Biochemist: The target is a DUF4258 domain-containing protein from Actinomycetes.

Target sequence: MVLTYTYHARQRMRRRRVAEADVEHALRHHVERVTTPKDSIRYRGPGVNGGILKVWVVPDAGLTADKIIKSVAWDGVGDD

Starting nanobody, numbered sequentially along the chain: QVQLQESGGGLVQPGGSLRLSCAASGFTFSDYEMNWVRQAPGEGREWVSSISQKGRYTYYADSVKGRFTIARDNVKNTLYLLMDSLKSDDTAVYYCARRKNAGGNSMEAYDSWGQGTQVTVSS

This is the structural model for those sequences.
Amino acid sequence: MVLTYTYHARQRMRRRRVAEADVEHALRHHVERVTTPKDSIRYRGPGVNGGILKVWVVPDAGLTADKIIKSVAWDGVGDD
Amino acid sequence: QVQLQESGGGLVQPGGSLRLSCAASGFTFSDYEMNWVRQAPGEGREWVSSISQKGRYTYYADSVKGRFTIARDNVKNTLYLLMDSLKSDDTAVYYCARRKNAGGNSMEAYDSWGQGTQVTVSS
Repeated sequence: MVLTYTYHARQRMRRRRVAEADVEHALRHHVERVTTPKDSIRYRGPGVNGGILKVWVVPDAGLTADKIIKSVAWDGVGDD
Repeated sequence: QVQLQESGGGLVQPGGSLRLSCAASGFTFSDYEMNWVRQAPGEGREWVSSISQKGRYTYYADSVKGRFTIARDNVKNTLYLLMDSLKSDDTAVYYCARRKNAGGNSMEAYDSWGQGTQVTVSS
């Protein structure tokens, strides 16, 4: 699985303290995968040290494991 | 004050089962992701399992997946960990931990901890 990170995703990762390992872990162990109204796919899964991470990716027809990461955020109040 | 109190630890043989509980008070329990984190002797703290605020999503470290079950009761403000098929590698102090909403990727993201309950798995 090869991940490419947009400039926006990199900025969000710095601000929100998300490492590449957390994104990889959350995608591998995701418990939610949904299509969003804004033409993205959102995964929800755990980071390496816990925490529930949301990961938005560019939609793929499901033909490759490679993903382009658009944004990330840890879950907060009201996200469940 | 936020308080978390674990119970249910003990000595079991390999293959045995235990049920851990964590009583929570001093905060709106259902507003927070809750977590189990363990620490084996001489080792750092290791994330074990998480459950979302309303319990819709459960997550497990690879080392415990299929053997442990996390649950919460938001009426009784209690977090649980059902441990089956216990192995010697599961020997540790188990902590109940509250994670800061929108926290980071380190153990500092957990802002409240119980005192822990000892689980010992030996023949």

Structural biologist: All the structures and binding changes here are computational predictions, not measurements.

Biochemist: What does K54V/R99K/S106M do to the starting nanobody?

Structural biologist: Predicted binding is sharply reduced, so the starting design remains the incumbent. Originally, binder Lys54 lies against target Asp80 and hydrogen-bonds to it through the backbone, binder Arg99 rests on target Gly51, and binder Ser106 grazes target Asn49. The variant cannot be placed reliably, so its contacts offer no explanation.

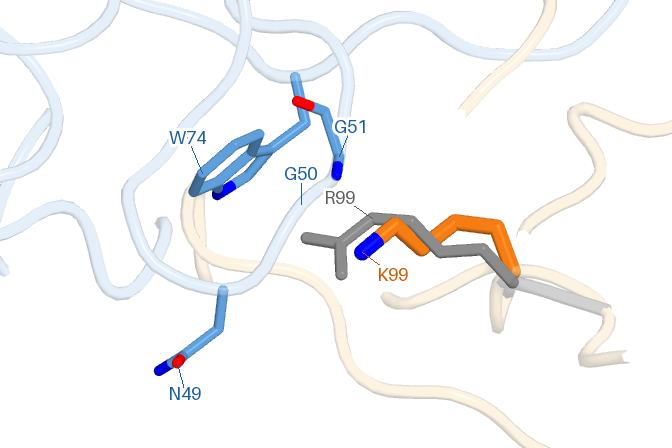
R99K overlaid on the earlier pose near target Asn49, Gly51 and Trp74, with the old side chain gray, the new one orange and target residues blue. These views use one predicted model apiece and draw its polar contacts as dashes; the text counts only contacts that most of the models share.

Biochemist: What about Y59V/N101Y?

Structural biologist: The modelled interaction gets stronger, and this becomes the incumbent. In CDR2, Val59 keeps the tyrosine's packing against target Val31, Gly45 and Pro46, giving up Ile52. In CDR3, Asn101 touches target Gly76, whereas Tyr101 finds no steady partner. A compact hydrophobic residue may suit the nonpolar patch under position 59, though either substitution could be responsible.

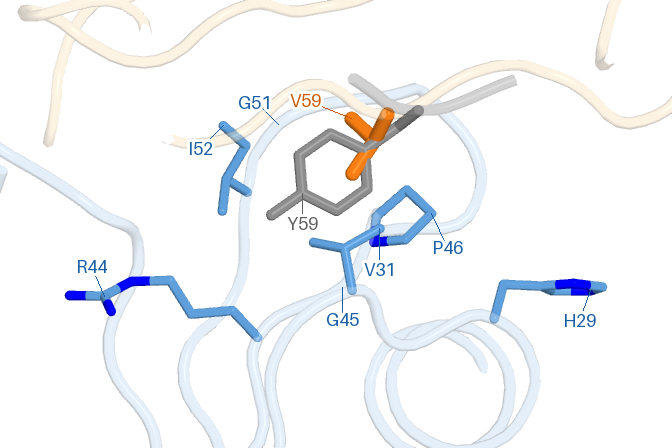
Y59V beside target Val31, Gly45, Pro46 and Ile52.

Biochemist: How does Q53A/V59Y compare with that?

Structural biologist: It is predicted to be harmful and is dropped. Binder Gln53 hydrogen-bonds to the target's Gly76 backbone and to Asp80, while alanine only brushes Asp80. Binder Tyr59 adds target Arg44 and Ile52 to valine's contacts, and binder Asn105 gains packing on target Arg17, but the extra contacts bring no net benefit.

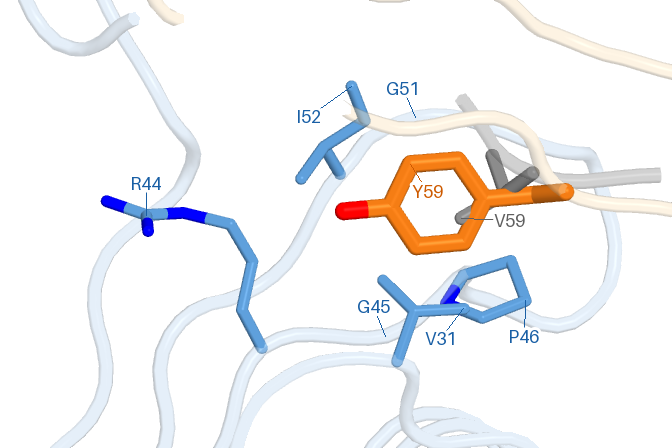
V59Y among target Val31, Arg44, Pro46 and Ile52.

Biochemist: And S52T/Y101N?

Structural biologist: Predicted binding falls steeply, so the incumbent stays. Binder Ser52 sits against target Asp80 and hydrogen-bonds to it, while binder Tyr101 has no stable contact. Threonine keeps the hydroxyl, but its added methyl might crowd the site. That is only an inference, since the variant has no dependable pose.

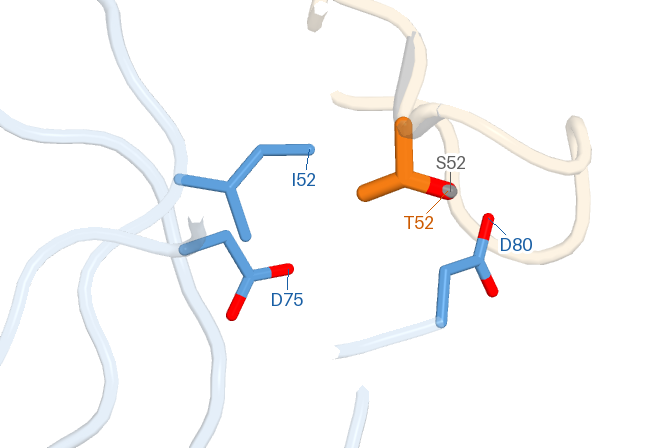
S52T overlaid on the earlier pose near target Ile52, Asp75 and Asp80.

Biochemist: What happens with Q53A/Y57F?

Structural biologist: Predicted binding is improved, and both substitutions carry forward. Binder Phe57 retains the packing against target Val31, Glu32 and Arg44, without tyrosine's hydrogen bonds to the latter two. Binder Ala53 again gives up the bonds to target Gly76 and Asp80. Perhaps those polar groups scarcely repay the cost of shedding water. Since Q53A also appears in a losing design, its effect cannot be read from either pair alone.

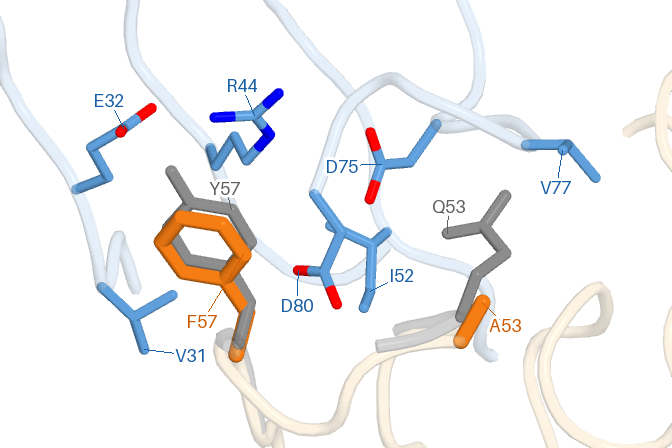
Y57F and Q53A with target Val31, Glu32, Arg44 and Asp80.

Biochemist: How does V59Y/Y101N/N105S fare?

Structural biologist: The modelled interaction gets weaker, and the design is set aside. Binder Tyr59 reaches target Gly45 and Ile52 as well as Val31 and Pro46. In the incumbent, binder Tyr101 now rests on target Gly76, a contact Asn101 lacks. Binder Ser105 preserves asparagine's hydrogen bonds with target Arg17, Asp22 and Asn49 but loses its packing on Trp74. Either the thinner CDR3 packing or the returning tyrosine could matter.

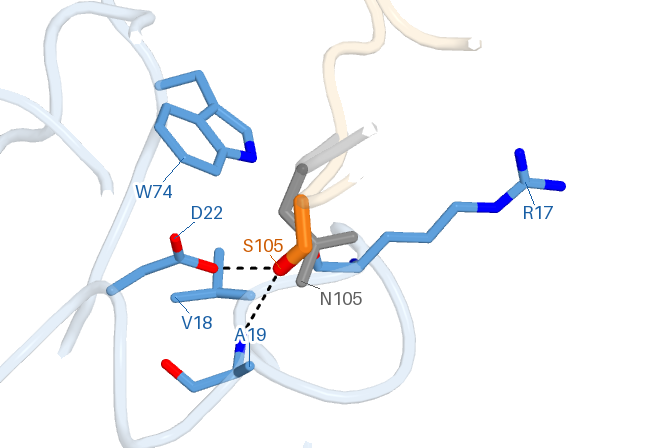
N105S near target Arg17, Asp22 and Trp74.

Biochemist: What is the result of F57I/R99S/Y101F?

Structural biologist: It is predicted to be very harmful, and nothing is kept. The substitutions remove the binder's ring lying on target Val31, Glu32 and Arg44, shorten the arginine that spans target Gly51 and Trp74, and alter the tyrosine on target Gly76. Losing two broad packing surfaces is a plausible cause, but no trustworthy complex emerges to check it against.

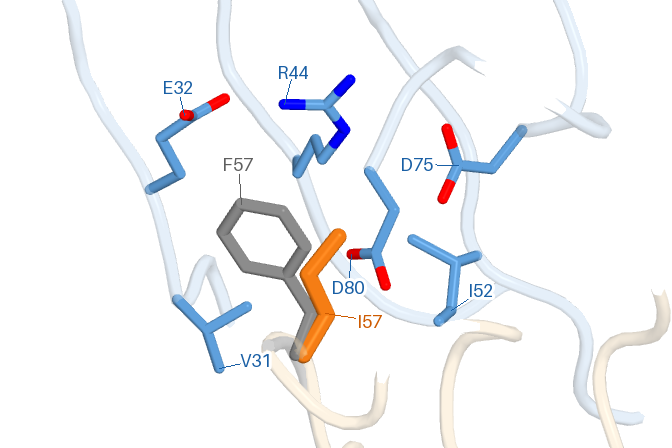
F57I overlaid on the earlier pose beside target Val31, Glu32 and Arg44.

Biochemist: And K54S/Y101F/M107L?

Structural biologist: Predicted binding is essentially unchanged, so the incumbent stands. Binder Ser54 keeps the backbone bond to target Asp80 and trades lysine's packing for a side-chain hydrogen bond. Binder Phe101 shifts from target Gly76 to Val77, and binder Leu107 loses methionine's faint touch on target Asn49. Elsewhere, binder Val59 gains target Ile52, while binder Gly55 loses its bond to Asp80. These exchanges may simply cancel.

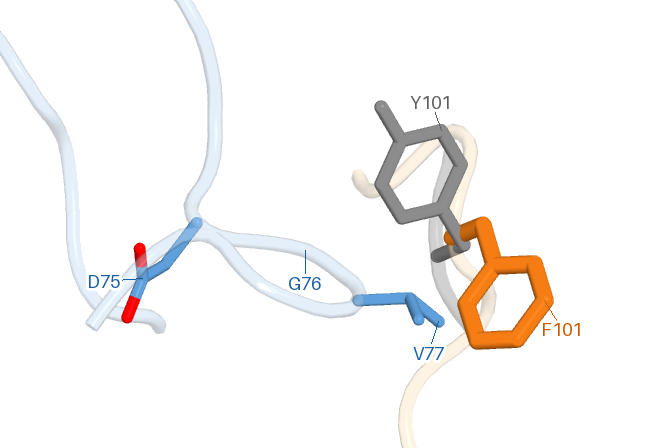
Y101F beside target Asp75, Gly76 and Val77.

Biochemist: What does G55R/G104S do?

Structural biologist: It weakens the modelled interaction and is discarded. Binder Arg55 makes the same backbone bond to target Asp80 as glycine, with no salt bridge. Binder Ser104 settles against target Arg17, which glycine only skims. The binder also gains a salt bridge from Glu108 to Arg17 and packing from Met107 on target Asn49. However, its Asn105 loses the hydrogen bond to target Asp22 and the contact with Trp74, which may outweigh those gains.

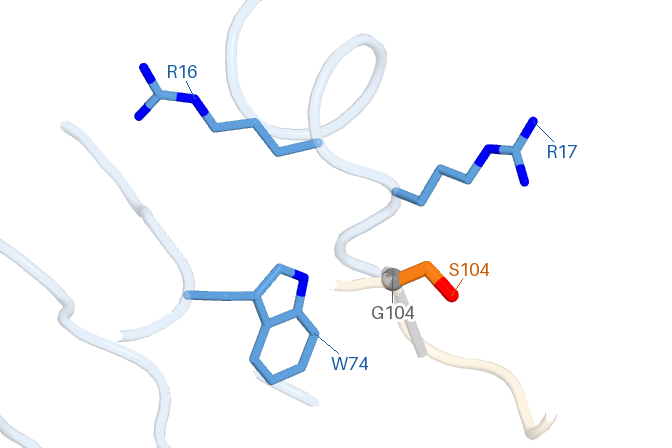
G104S near target Arg16, Arg17 and Trp74.

Biochemist: How about E33G/R99Y/S106T?

Structural biologist: Predicted binding is reduced, leaving the incumbent in place. In CDR1, Glu33 lies on target Gly51 and hydrogen-bonds to the Ile52 backbone. Glycine does neither, although binder Ser50 picks up a bond to the Gly51 backbone. Binder Tyr99 covers target Gly51 and Trp74 as arginine does, and position 106 stays at the fringe of target Asn49. The missing glutamate is the most visible loss, but it is not tested alone.

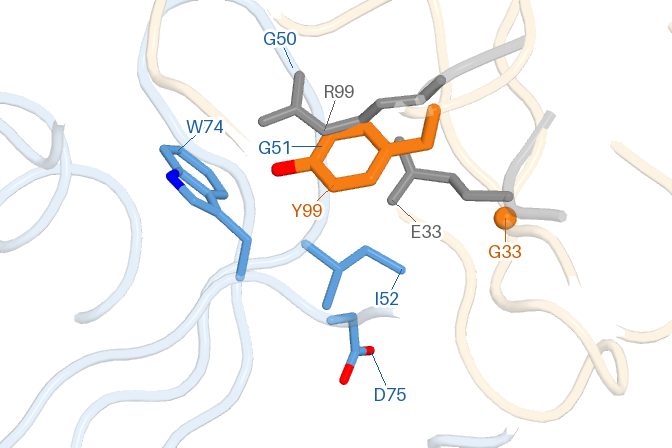
R99Y and E33G with target Gly51, Ile52 and Trp74.

Biochemist: What comes of E33D/G104E?

Structural biologist: The pair is predicted to be harmless but no advance, so it is not adopted. The shorter binder Asp33 leaves target Gly51 and Ile52 for the like-charged Asp75, and binder Glu104 finds no lasting partner. Binder Ser50 again bonds to Gly51, while binder Gly55 lets go of target Asp80, and binder Asn105 of target Asp22 and Trp74. The contacts look poorer and do not explain the neutral result.

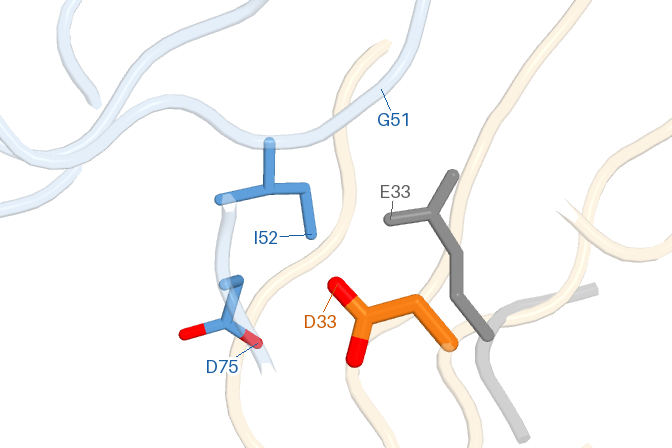
E33D near target Gly51, Ile52 and Asp75.

Biochemist: And R56S/Y101N/N105H?

Structural biologist: This combination is predicted to be helpful and becomes the incumbent. Binder His105 keeps the hydrogen bonds with target Arg17, Asp22 and Asn49, and packs against Ala19 and Asp22 instead of Trp74. Its ring may suit this site by offering both a flat surface and a hydrogen-bond donor, though the credit cannot be separated. Binder Ser56 largely withdraws from target Asp80, and binder Asn101 meets target Val77 instead of Gly76. The binder's Ser50 bonds to target Gly51 and its Met107 rests on Asn49, although its Lys100 approaches the similarly positive Arg17.

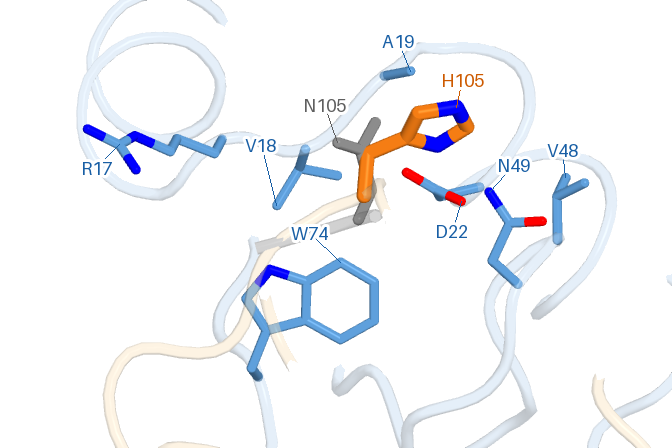
N105H among target Arg17, Ala19, Asp22 and Asn49.

Biochemist: What does F57Y/V59Y do from there?

Structural biologist: The modelled interaction becomes much weaker, so neither substitution stays. Binder Phe57 and Val59 together cover target Val31, Glu32 and Arg44 through Pro46. With two tyrosines the nanobody sits differently, with Tyr57 on target Val58 and Pro59, and Tyr59 on target Pro59, Asp60 and Ala61, bonding to the Pro59 backbone. The starting design holds both tyrosines at the original site, so their effect seems to depend on the surrounding sequence.

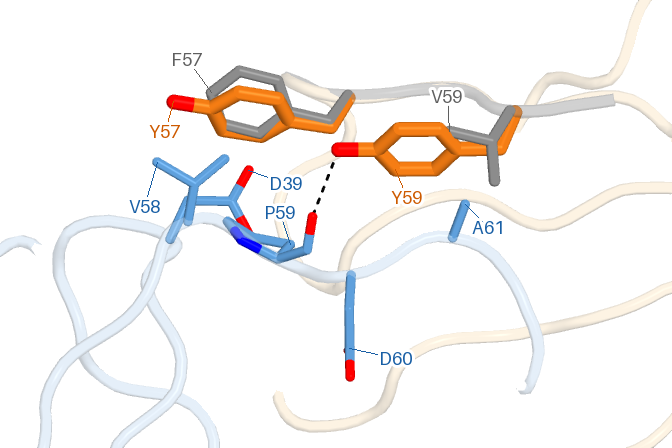
V59Y and F57Y near target Val58, Pro59, Asp60 and Ala61, with the old binder overlaid on the new pose.

Biochemist: How does S52M/A53Q/Y110H turn out?

Structural biologist: Predicted binding is greatly reduced, and the incumbent holds. Binder Ser52 hydrogen-bonds to target Asp80, which binder Ala53 just grazes, and binder Tyr110 bonds to the target's Asn49 backbone. Methionine lacks serine's hydroxyl and histidine lacks tyrosine's reach, so both bonds may be lost, but the variant's placement is too uncertain to say.

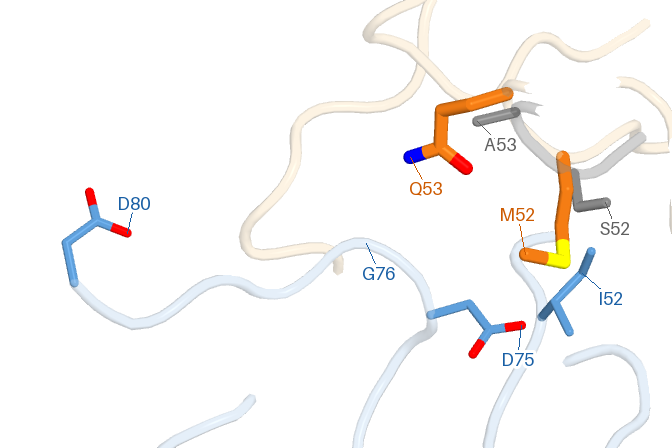
S52M and A53Q near target Asp75, Gly76 and Asp80.

Biochemist: What about F57Y/A102G?

Structural biologist: It is predicted to be strongly harmful and is rejected. Binder Tyr57 regains hydrogen bonds to target Glu32 and Arg44 but loses Val31. Binder Gly102, like alanine, only skims target Arg16 and Trp74, and binder Met107 loses its packing on target Asn49. The hydroxyl may draw the ring off its nonpolar contact, or glycine may loosen CDR3.

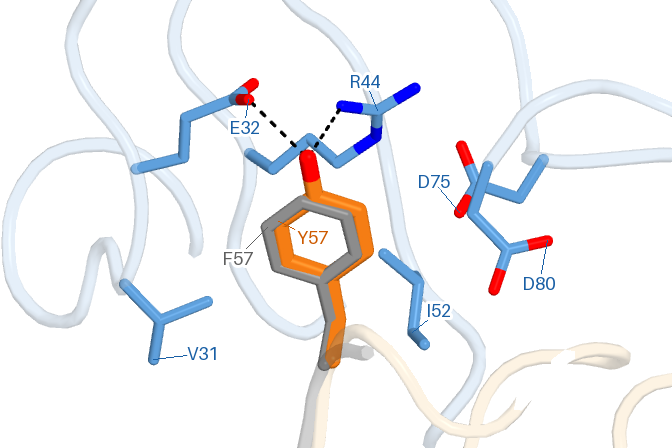
F57Y beside target Val31, Glu32 and Arg44.

Biochemist: And G55P/G104K/S106D?

Structural biologist: The modelled interaction weakens greatly, so these are not kept either. All three binder positions make only marginal contact before and after: 55 with target Asp80, 104 around target Arg17, and 106 with target Asn49. Yet binder His105 loses its backbone bond with Arg17 and its packing on target Asp22, while binder Lys100 is no longer close to Arg17. Replacing flexible glycines and putting charges on both sides of His105 may distort the loops.

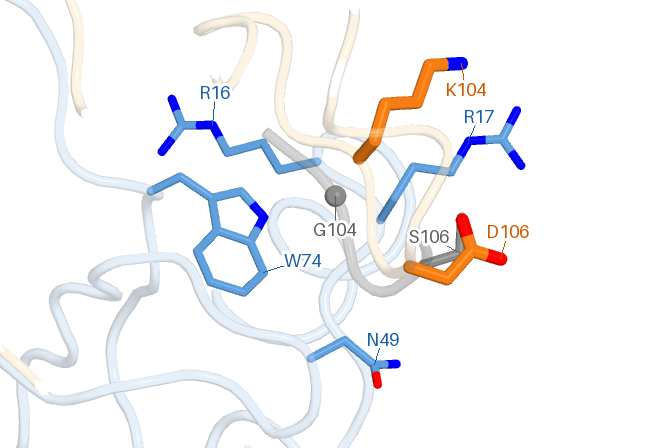
G104K and S106D near target Arg16, Arg17, Asn49 and Trp74.

Biochemist: Which design is best overall?

Structural biologist: The one carrying Q53A/R56S/Y57F/Y59V/N105H, with position 101 back at asparagine. Its predicted binding is far stronger than the starting design's, and its interface is modelled with confidence.

Its sequence: QVQLQESGGGLVQPGGSLRLSCAASGFTFSDYEMNWVRQAPGEGREWVSSISAKGSFTVYADSVKGRFTIARDNVKNTLYLLMDSLKSDDTAVYYCARRKNAGGHSMEAYDSWGQGTQVTVSS

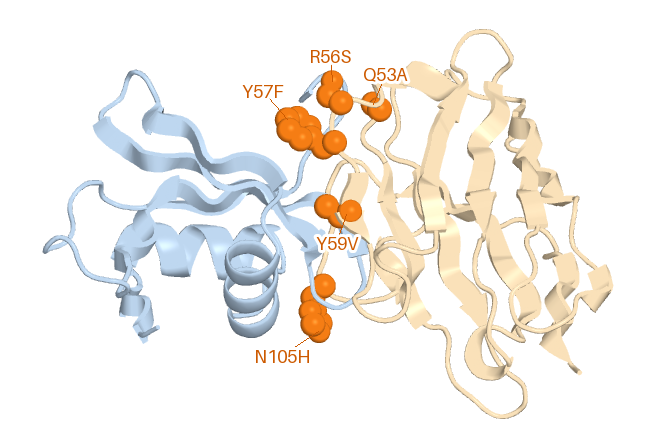
The whole final complex, with the target pale blue, the binder pale orange and side chains that differ from the start as orange spheres.

Biochemist: So what does this target want from a binder?

Structural biologist: The predictions favor nonpolar packing around target Val31 and Pro46, from phenylalanine at binder position 57 and a compact valine at 59, alongside framework Trp47. They favor a small hydrogen-bond donor, binder Ser52, at target Asp80, supported by the backbone of binder residue 54, and a polar ring, binder His105, at target Arg17, Ala19 and Asp22. The target's stretch from Asn49 to Ile52 offers backbone hydrogen bonds to binder Glu33, Ser50 and Tyr110, and a packing surface for the long side chains of binder Arg99 and Met107.

The predictions generally disfavor restoring tyrosine at binder position 57 or 59, enlarging Ser52, or replacing Gly55 or Arg99, while position 101 accepts several side chains. Every substitution comes with others, so these preferences are inferences. Extra hydrogen bonds or a salt bridge do not by themselves ensure better predicted binding.